# Designing a nanobody against a cupin domain protein

The target is a cupin domain-containing protein from Bacteroidota: MDIELKDVPTKELIPGFHGKMIHTPKSTIAYWEVEAGSEIPEHSHYHEQIMQVTEGEFELTVDGVSRVYGPGTVVYLEPHIKHGGKALTPCKITDIFCPPREEYQ

The starting nanobody is: QVQLQESGGGLVQAGSSLRLACAATGSISSLDSMGWYRQAPGKQRGMVAIIFRRGNTIYADSVKGRFTISRDNAKNTVYLQMNSLKPEDTATYYCHAAREILIAGIPDEEEYWGQGTQVTVSS

Folding the sequences together gives this model.
Amino acid sequence: MDIELKDVPTKELIPGFHGKMIHTPKSTIAYWEVEAGSEIPEHSHYHEQIMQVTEGEFELTVDGVSRVYGPGTVVYLEPHIKHGGKALTPCKITDIFCPPREEYQ
Amino acid sequence: QVQLQESGGGLVQAGSSLRLACAATGSISSLDSMGWYRQAPGKQRGMVAIIFRRGNTIYADSVKGRFTISRDNAKNTVYLQMNSLKPEDTATYYCHAAREILIAGIPDEEEYWGQGTQVTVSS
């Protein structure tokens, strides 16, 4: 089975974050297109998260420590870790969550 | 409002086993995860094992293959079976639970902690 991303509906689940969601029995993959200047406030969730910025520059704050990420780095966020961020440019970001994020469905 | 009560800690020799239990009471039907964290003196609190509502589990690398988390839904109790204990497993073990909430439309969570139970592993 394969999925054409062009056929996946786009949802604006967080202001300025336009996401396409793919759910498996064990995971959720989110493909974000993020407007420059968009922010997600500090929060946490029980899902572990793998984040990659595939285009642009995104400032991520994890446990109070901020770093700017661009293509080429994989970020692991353990369950319940406090994190938030801001797109410094327009960004494309891929997230993988385990277990699935049902609130994105 | 969720209350967590740990039990099962103690002093054991290296190579021994212990089983920790965490009983949850209160508004427990909405919990999305339960698990165990530990903190040794002078260290930061770290994740040990988590079990999610759907039954998926994750473990810290240092305990994989030795520790097993499980859940008894009828008793609302989560267990940590700790086998092949090592002195470096010495810590206060805290039960943790969380549920997802929305704060200003952003997914976030409420977290609950137990009081902790001491596990000491002697050489």
């Amino acid at each position: 089975m394969d999925i054409e991303l062009k056929d996946v509906p786009t949802k604006e689940l967080i202001p300025g974050f336009h996401g396409k969601m793919i759910h498996t029995p064990k995971s959720t993959i989110a493909y974000w297109e993020v407007e420059a200047g968009s922010e997600i406030p500090e929060h946490s969730h029980y899902h572990e998260q793998i984040m990659q910025v595939t285009e642009g520059e995104f400032e991520l704050t994890v446990d109070g420590v901020s770093r700017v990420y661009g293509p080429g780095t994989v970020v692991y966020l353990e369950p319940h870790i406090k994190h938030g961020g801001k797109a410094l440019t327009p960004c494309k970001i891929t997230d993988i969550f385990c277990p699935p994020r049902e609130e994105y469905q | 409002q969720v209350q967590l009560q740990e039990s099962g800690g103690g002093l054991v020799q290296a190579g021994s086993s212990l089983r920790l239990a965490c009983a949850a009471t209160g508004s427990i039907s909405s919990l999305d995860s339960m698990g165990w964290y530990r903190q040794a003196p002078g260290k930061q609190r770290g994740m040990v094992a988590i079990i999610f509502r759907r039954g998926n589990t994750i473990y810290a690398d240092s305990v994989k293959g030795r520790f097993t988390i499980s859940r008894d839904n009828a008793k609302n109790t989560v267990y940590l079976q700790m086998n092949s204990l090592k002195p470096e497993d010495t810590a206060t073990y805290y039960c943790h639970a969380a549920r997802e909430i929305l704060i200003a439309g952003i997914p976030d969570e409420e977290e609950y902690w137990g009081q902790g139970t001491q596990v000491t592993v002697s050489s």

The target's site lies mostly in loops, including Leu13 to Pro15, Pro41 to Tyr46, and Pro79 with His80, beside a helix at Glu102 to Tyr104. Numbering runs sequentially along each chain, without an antibody scheme. All structures and binding effects here are computed, not measured, and may be mistaken.

Each variant applies swaps to the working design, the best nanobody so far.

## F52I

Does the F52I variant outperform the starting design? Yes, it is predicted to bind better. The starting nanobody has no reliable placement on the target, whereas Ile52 in CDR2 rests against target Tyr46 and Pro99. A smaller hydrophobic side chain may fit these rings more easily than phenylalanine. This becomes the working design.

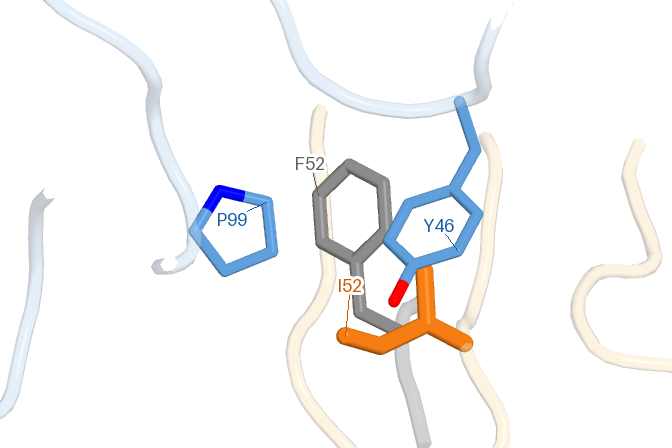
F52I beside target Tyr46 and Pro99, with the old side chain gray, the new one orange and target residues blue. Only one of the repeated predictions is pictured each time, with dashes for its possible hydrogen bonds; some don't hold up in repeat predictions, and the text doesn't count them.

## N56K/D108Y

Does N56K/D108Y do anything to binding? Yes, it greatly weakens predicted binding, leaving no dependable pose. Asn56 only grazed target Pro99, but CDR3's Asp108 lay against target His43 and hydrogen-bonded to the Ser44 backbone. Bulky tyrosine may not reproduce that bond, though either swap could be responsible.

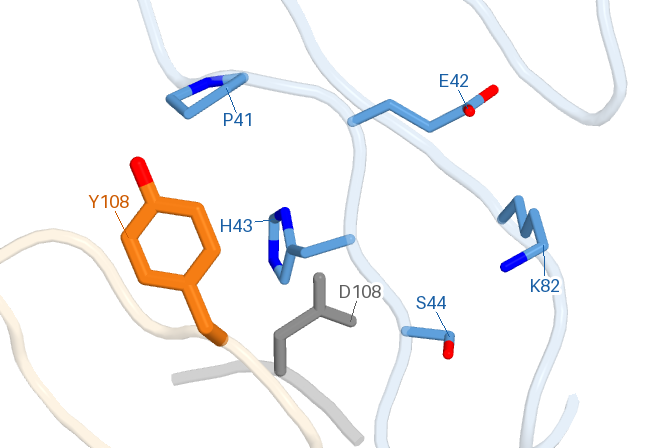
D108Y near target His43 and Ser44.

## D32E/A98V

True or false: with D32E/A98V, the nanobody no longer binds as well as the working design. True; predicted binding falls sharply and the placement becomes uncertain. CDR1's Asp32 leaned on target Tyr46, and CDR3's Ala98 brushed target His80. Both replacements are larger, so crowding is plausible.

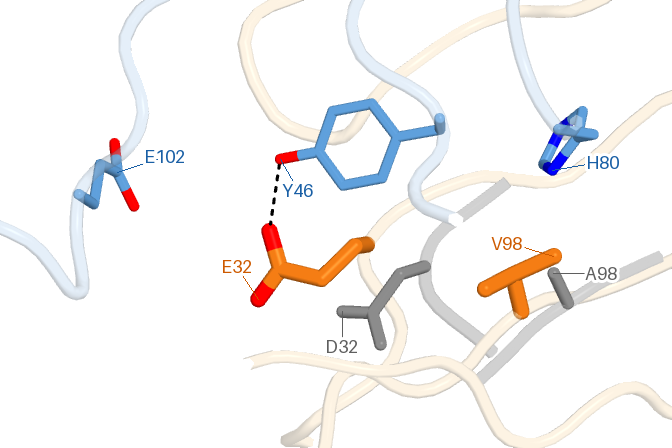
D32E/A98V near target Tyr46, His80 and Glu102.

## A98E/P107R

Would you keep A98E/P107R or drop it? Drop it; modelled binding suffers badly, with no convincing pose. Ala98 sat at the edge of target His80, and CDR3's Pro107 rested on target Glu103. The pair introduces long, charged side chains and removes proline's rigidity, and these effects cannot be separated.

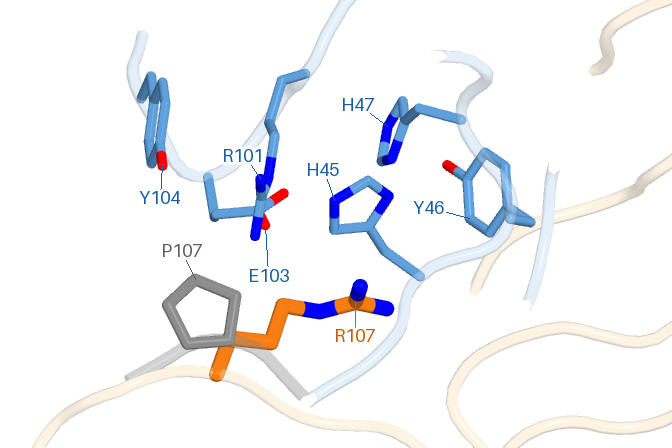
P107R near target Arg101, Glu103 and Tyr104.

## R54K/N56D

Does R54K/N56D outperform the working design? No, they are predicted to perform alike. In CDR2, Lys54 preserves the salt bridge Arg54 made with target Glu102, and Asp56 skims target Pro99 as Asn56 did. The contacts hardly change, and the working design stays.

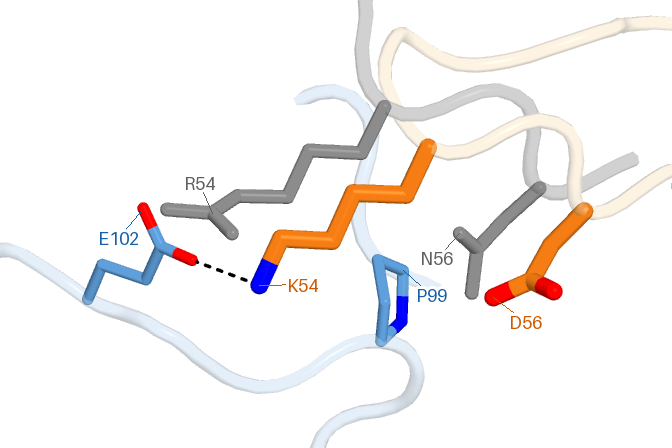
R54K/N56D beside target Pro99 and Glu102.

## I50L/P107Y

Does I50L/P107Y affect binding at all? Yes, it strengthens predicted binding. CDR2's Leu50 keeps isoleucine's contact with target Pro79 and also reaches His80, while Tyr107 takes over from proline against target Glu103.

Their neighbors adjust too. Binder Arg53 meets target Tyr46 as Ser33 and Glu100 leave it, binder Glu100 settles against target Glu103, and binder Glu109 hydrogen-bonds to the target Tyr46 backbone. The gain may reflect this broader refitting, and both swaps carry forward.

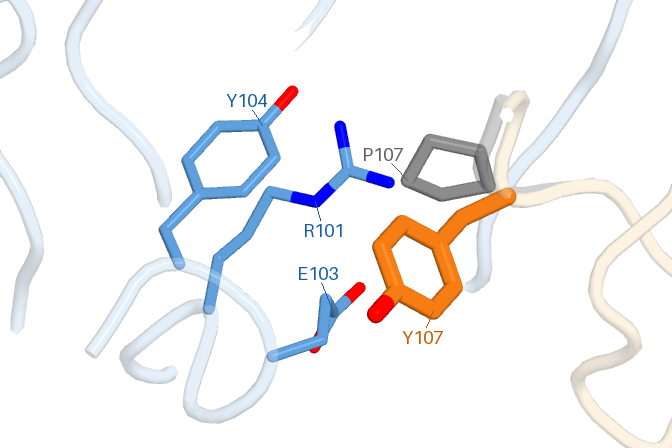
P107Y beside target Arg101, Glu103 and Tyr104.

## D32L/E100T

True or false: D32L/E100T leaves the nanobody binding less well. True; it is predicted to bind far less well. Leu32 still touches target Tyr46. In CDR3, Thr100 removes Glu100's like-charge pairing with target Glu103 but hardly reaches that residue. Binder Ile52 also loses target Pro99, and Arg53 loses target Tyr46 and its salt bridge to Glu102. These losses appear to outweigh any relief from repulsion.

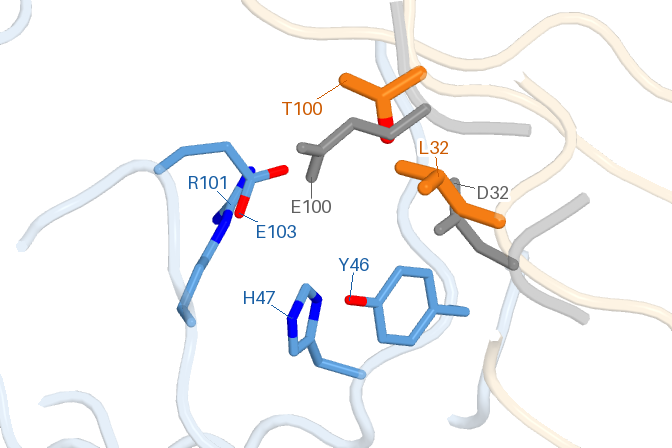
D32L/E100T near target Tyr46 and Glu103.

## H96T

Would you keep H96T? Drop it; predicted binding suffers. His96, at the base of CDR3, lay against target His80, whereas the shorter threonine makes no lasting contact. Binder Glu111 also loses its salt bridge to target Lys82. A new hydrogen bond from binder Tyr37 to the target Pro79 backbone apparently cannot compensate.

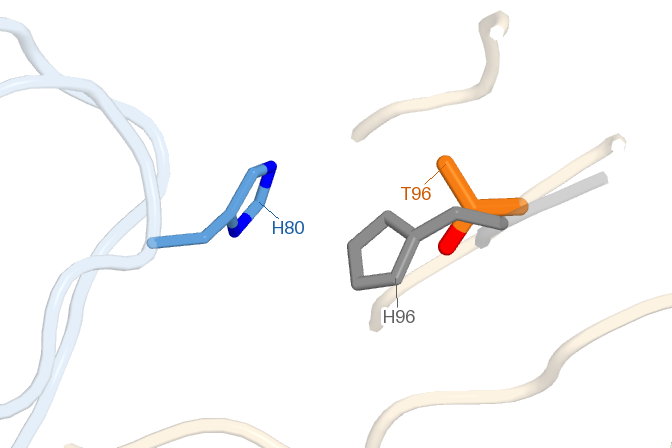
H96T beside target His80.

## H96N/I106N

Does H96N/I106N outperform the working design? No, it falls far short in predicted binding and has no trustworthy pose. The pair removes the His96 ring from target His80 and puts a polar amide where CDR3's Ile106 nestled among target Ile14, Pro41 and His43. That largely hydrophobic patch probably suits asparagine poorly, though His96 already mattered on its own.

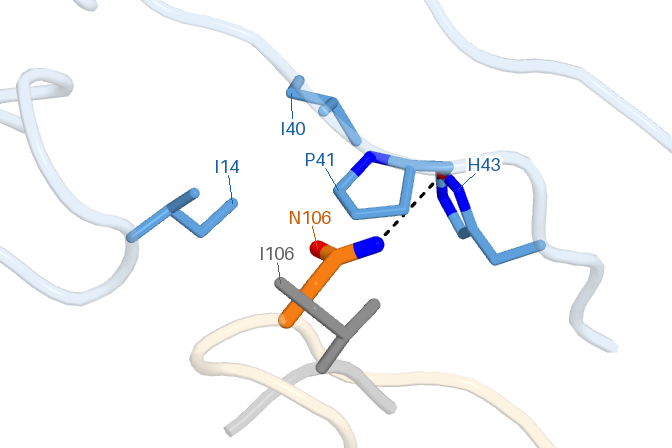
I106N near target Ile14, Ile40, Pro41 and His43.

## S33M/E109N

Does S33M/E109N change binding? Yes, modelled binding is much weaker, and the pose is unresolved. CDR1's Ser33 hydrogen-bonded to target His80. CDR3's Glu109 lay along target Ser44, His45 and His80, hydrogen-bonding to Ser44, His80 and the Tyr46 backbone. Methionine lacks serine's hydroxyl, and asparagine lacks glutamate's reach and charge, so either could disrupt this network.

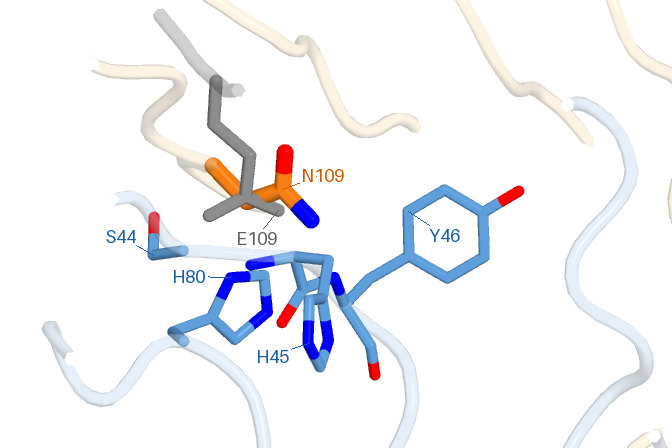
E109N near target Ser44, His45, Tyr46 and His80.

## R54I

True or false: with R54I, the nanobody no longer binds as well. False; it is expected to bind about as well. Isoleucine gives up the salt bridge to target Glu102 and merely brushes Pro99. That bridge seems dispensable here, perhaps because binder Arg53 also pairs with Glu102. With nothing gained, Arg54 stays.

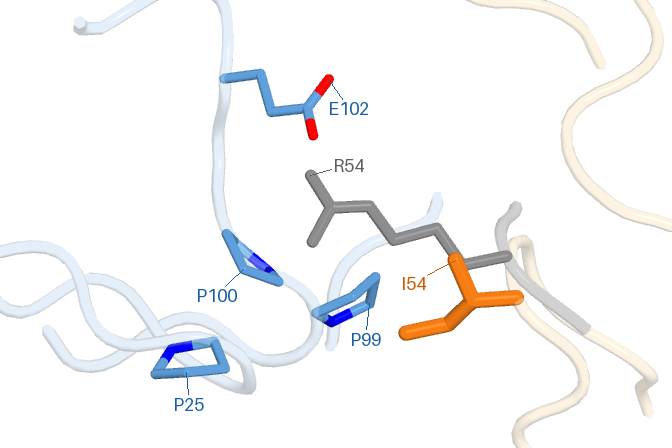
R54I near target Pro99 and Glu102.

## I52H/G105L

Would you keep I52H/G105L or drop it? Keep it; predicted binding improves. His52 holds on to target Tyr46 but leaves Pro99. In CDR3, Gly105 only skimmed target Leu13, and leucine extends that light touch to Ile14 and Pro15.

Binder Asp32 and Arg53 leave target Tyr46, and Arg53 loses its Glu102 bridge. In exchange, binder Leu50 reaches Tyr46, and Asn56 hydrogen-bonds to it through both backbone and side chain. A better grip on this tyrosine may explain the gain, and both swaps join the working design.

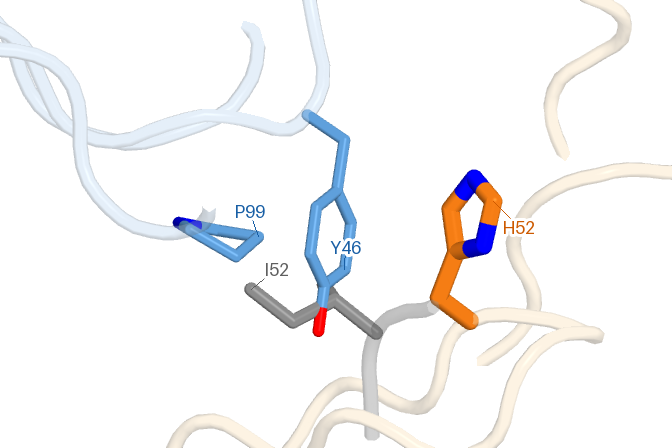
I52H beside target Tyr46 and Pro99.

## E109D/E111R

Does E109D/E111R outperform the working design? No, it is predicted to do far worse, with no settled pose. Aspartate shortens the side chain that hydrogen-bonded to target Ser44 and His80. Arginine reverses the charge of CDR3's Glu111, the salt-bridge partner of target Lys82. Either could be costly.

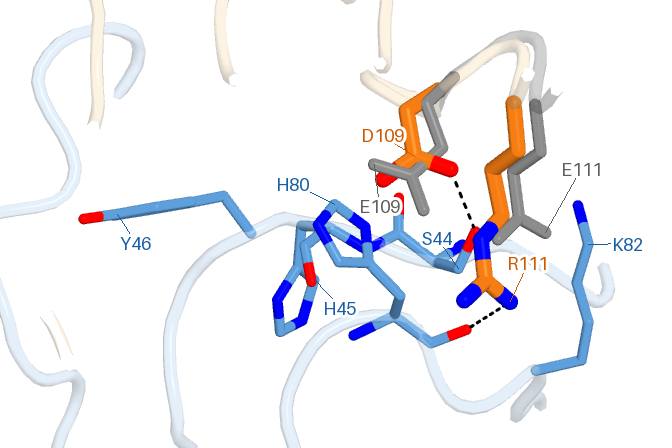
E109D/E111R near target Ser44, His80 and Lys82.

## E109D

Does E109D alone do anything to binding? Yes, it drastically weakens predicted binding, and the pose is again unreliable. Aspartate keeps the charge but is one methylene shorter. Glu109 therefore seems to need its full length to lie along target His45 and reach both Ser44 and His80.

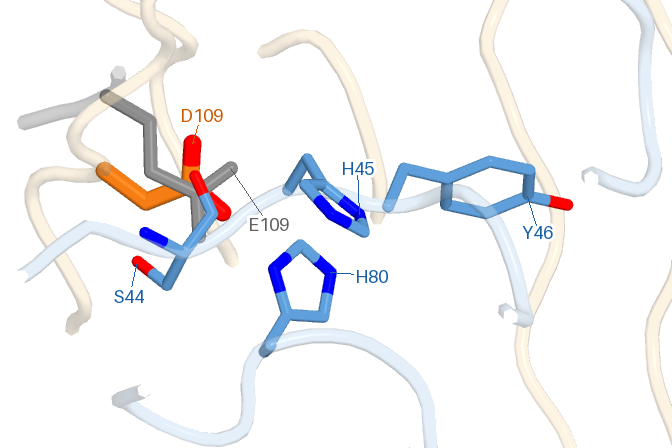
E109D near target Ser44, His45 and His80.

## Y107H/E109Y

True or false: Y107H/E109Y costs the nanobody binding strength. True; the predicted loss is large, and no clear pose emerges. Tyr107 rested on target Glu103 and Tyr104 and hydrogen-bonded to the Glu103 backbone, which a shorter histidine may not manage. Tyrosine at 109 also replaces the carboxylate serving target Ser44 and His80, which could be enough by itself.

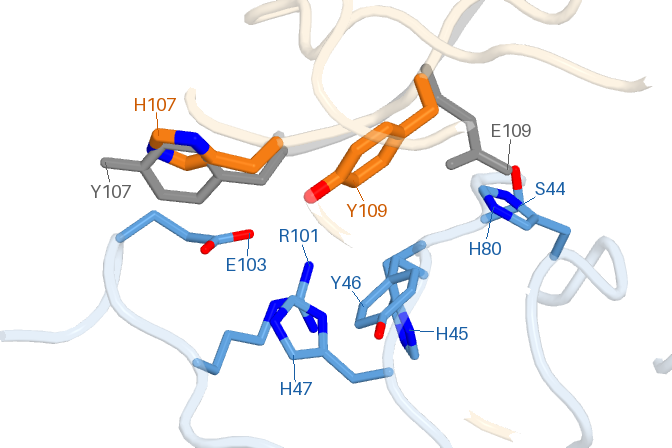
Y107H/E109Y near target Ser44, His80 and Glu103.

## Y107R/E111Q

Would you keep Y107R/E111Q? Drop it; computed binding suffers greatly. Arg107 forms a salt bridge with target Glu103 but loses tyrosine's backbone hydrogen bond and its contact with target Tyr104. Gln111 trades the target Lys82 bridge for hydrogen bonds to Ser44 and the His80 backbone.

Binder Leu50 leaves target Tyr46, while Leu105 gains contact with target Leu13 and Glu109 bonds to the Tyr46 backbone. The new contacts seem to be worth less than those they replace.

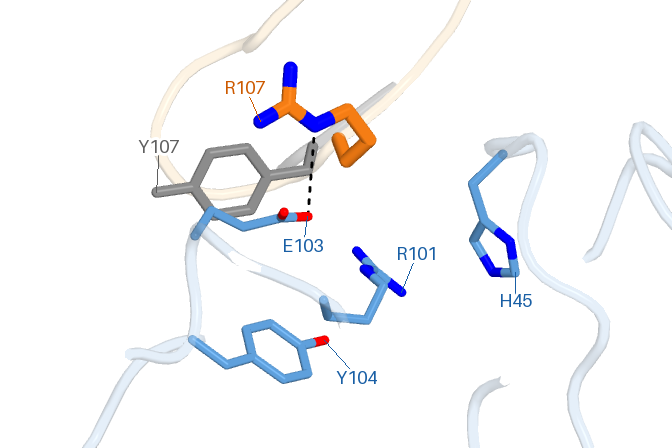
Y107R near target Glu103 and Tyr104.

## N56Y/I106E

Does N56Y/I106E outperform the working design? No, predicted binding is far poorer and the placement is in doubt. Asn56 hydrogen-bonded to target Tyr46 and lay against it and Pro99, where a large ring may not fit. Glutamate at 106 brings a charge to the patch of target Ile14, Pro41 and His43, where shedding its water would probably be costly.

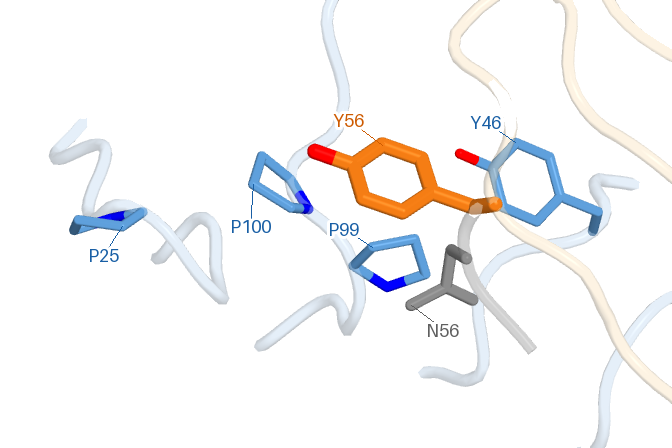
N56Y near target Tyr46 and Pro99.

## I103R/I106V

Does I103R/I106V affect binding? Yes, it is predicted to strengthen it. Binder position 103 in CDR3 makes no sustained target contact as either isoleucine or arginine. Val106 keeps target Pro41 and His43 and exchanges Ile14 for Ile40. The smaller hydrophobe may sit more comfortably, but the contacts do not settle which swap helps. Both carry forward.

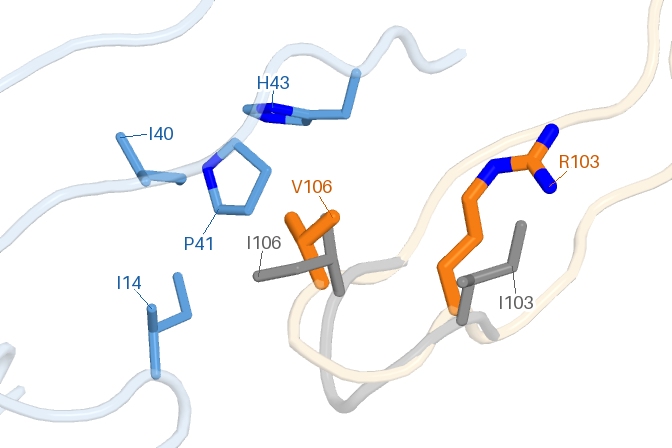
I103R/I106V with target Ile14, Ile40, Pro41 and His43.

## I58L/E111R

True or false: with I58L/E111R, the nanobody no longer binds as well. True; predicted binding declines. CDR2's Ile58 touched target Tyr46, Glu48 and Pro79, but the differently branched leucine keeps only Pro79. Arg111 lies against target His80 and hydrogen-bonds to its backbone, but forfeits the Lys82 salt bridge. Either loss may contribute, and the working design stays.

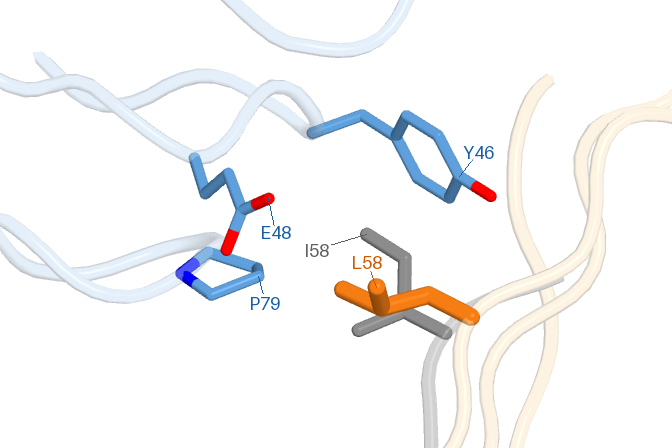
I58L beside target Tyr46, Glu48 and Pro79.

## What the target asks of a binder

The best design carries I50L/F52H/I103R/G105L/I106V/P107Y. It has a confidently modelled interface and is predicted to bind far better than the start.

Its sequence is: QVQLQESGGGLVQAGSSLRLACAATGSISSLDSMGWYRQAPGKQRGMVALIHRRGNTIYADSVKGRFTISRDNAKNTVYLQMNSLKPEDTATYYCHAAREILRALVYDEEEYWGQGTQVTVSS

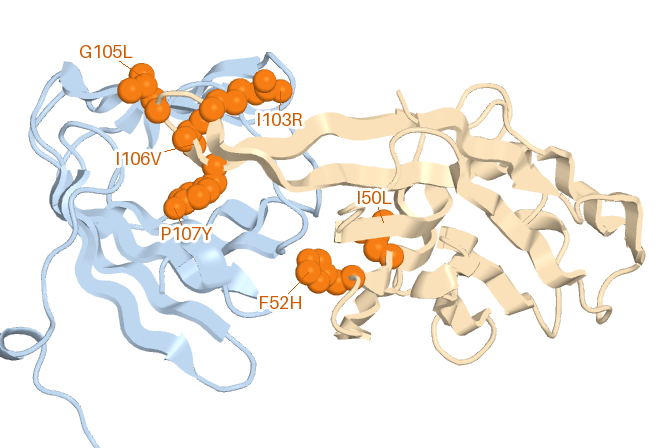
The final complex, with the target pale blue, the binder pale orange and side chains that differ from the start as orange spheres.

The predictions favor surrounding target Tyr46 with binder Ser33, Leu50, His52, Asn56 and Ile58, combining moderately sized packing groups with hydrogen bonds. At target His80, they favor the His96 ring and hydrogen bonds from Ser33 and Glu109. The clearest requirement is a full-length glutamate at 109, which also reaches target Ser44.

Elsewhere in CDR3, the favored pattern is hydrophobic Leu105 and Val106 around target Pro41, and Tyr107 against the target's helix. Asp108 bonds to the target Ser44 backbone, and Glu111 pairs with target Lys82. Binder position 54 appears tolerant.

The predictions argue against shortening Glu109 or replacing His96 with a small side chain. More tentatively, since these were only tried in pairs, they disfavor polar residues at 106, arginine at 107 and losing the negative charge at 111.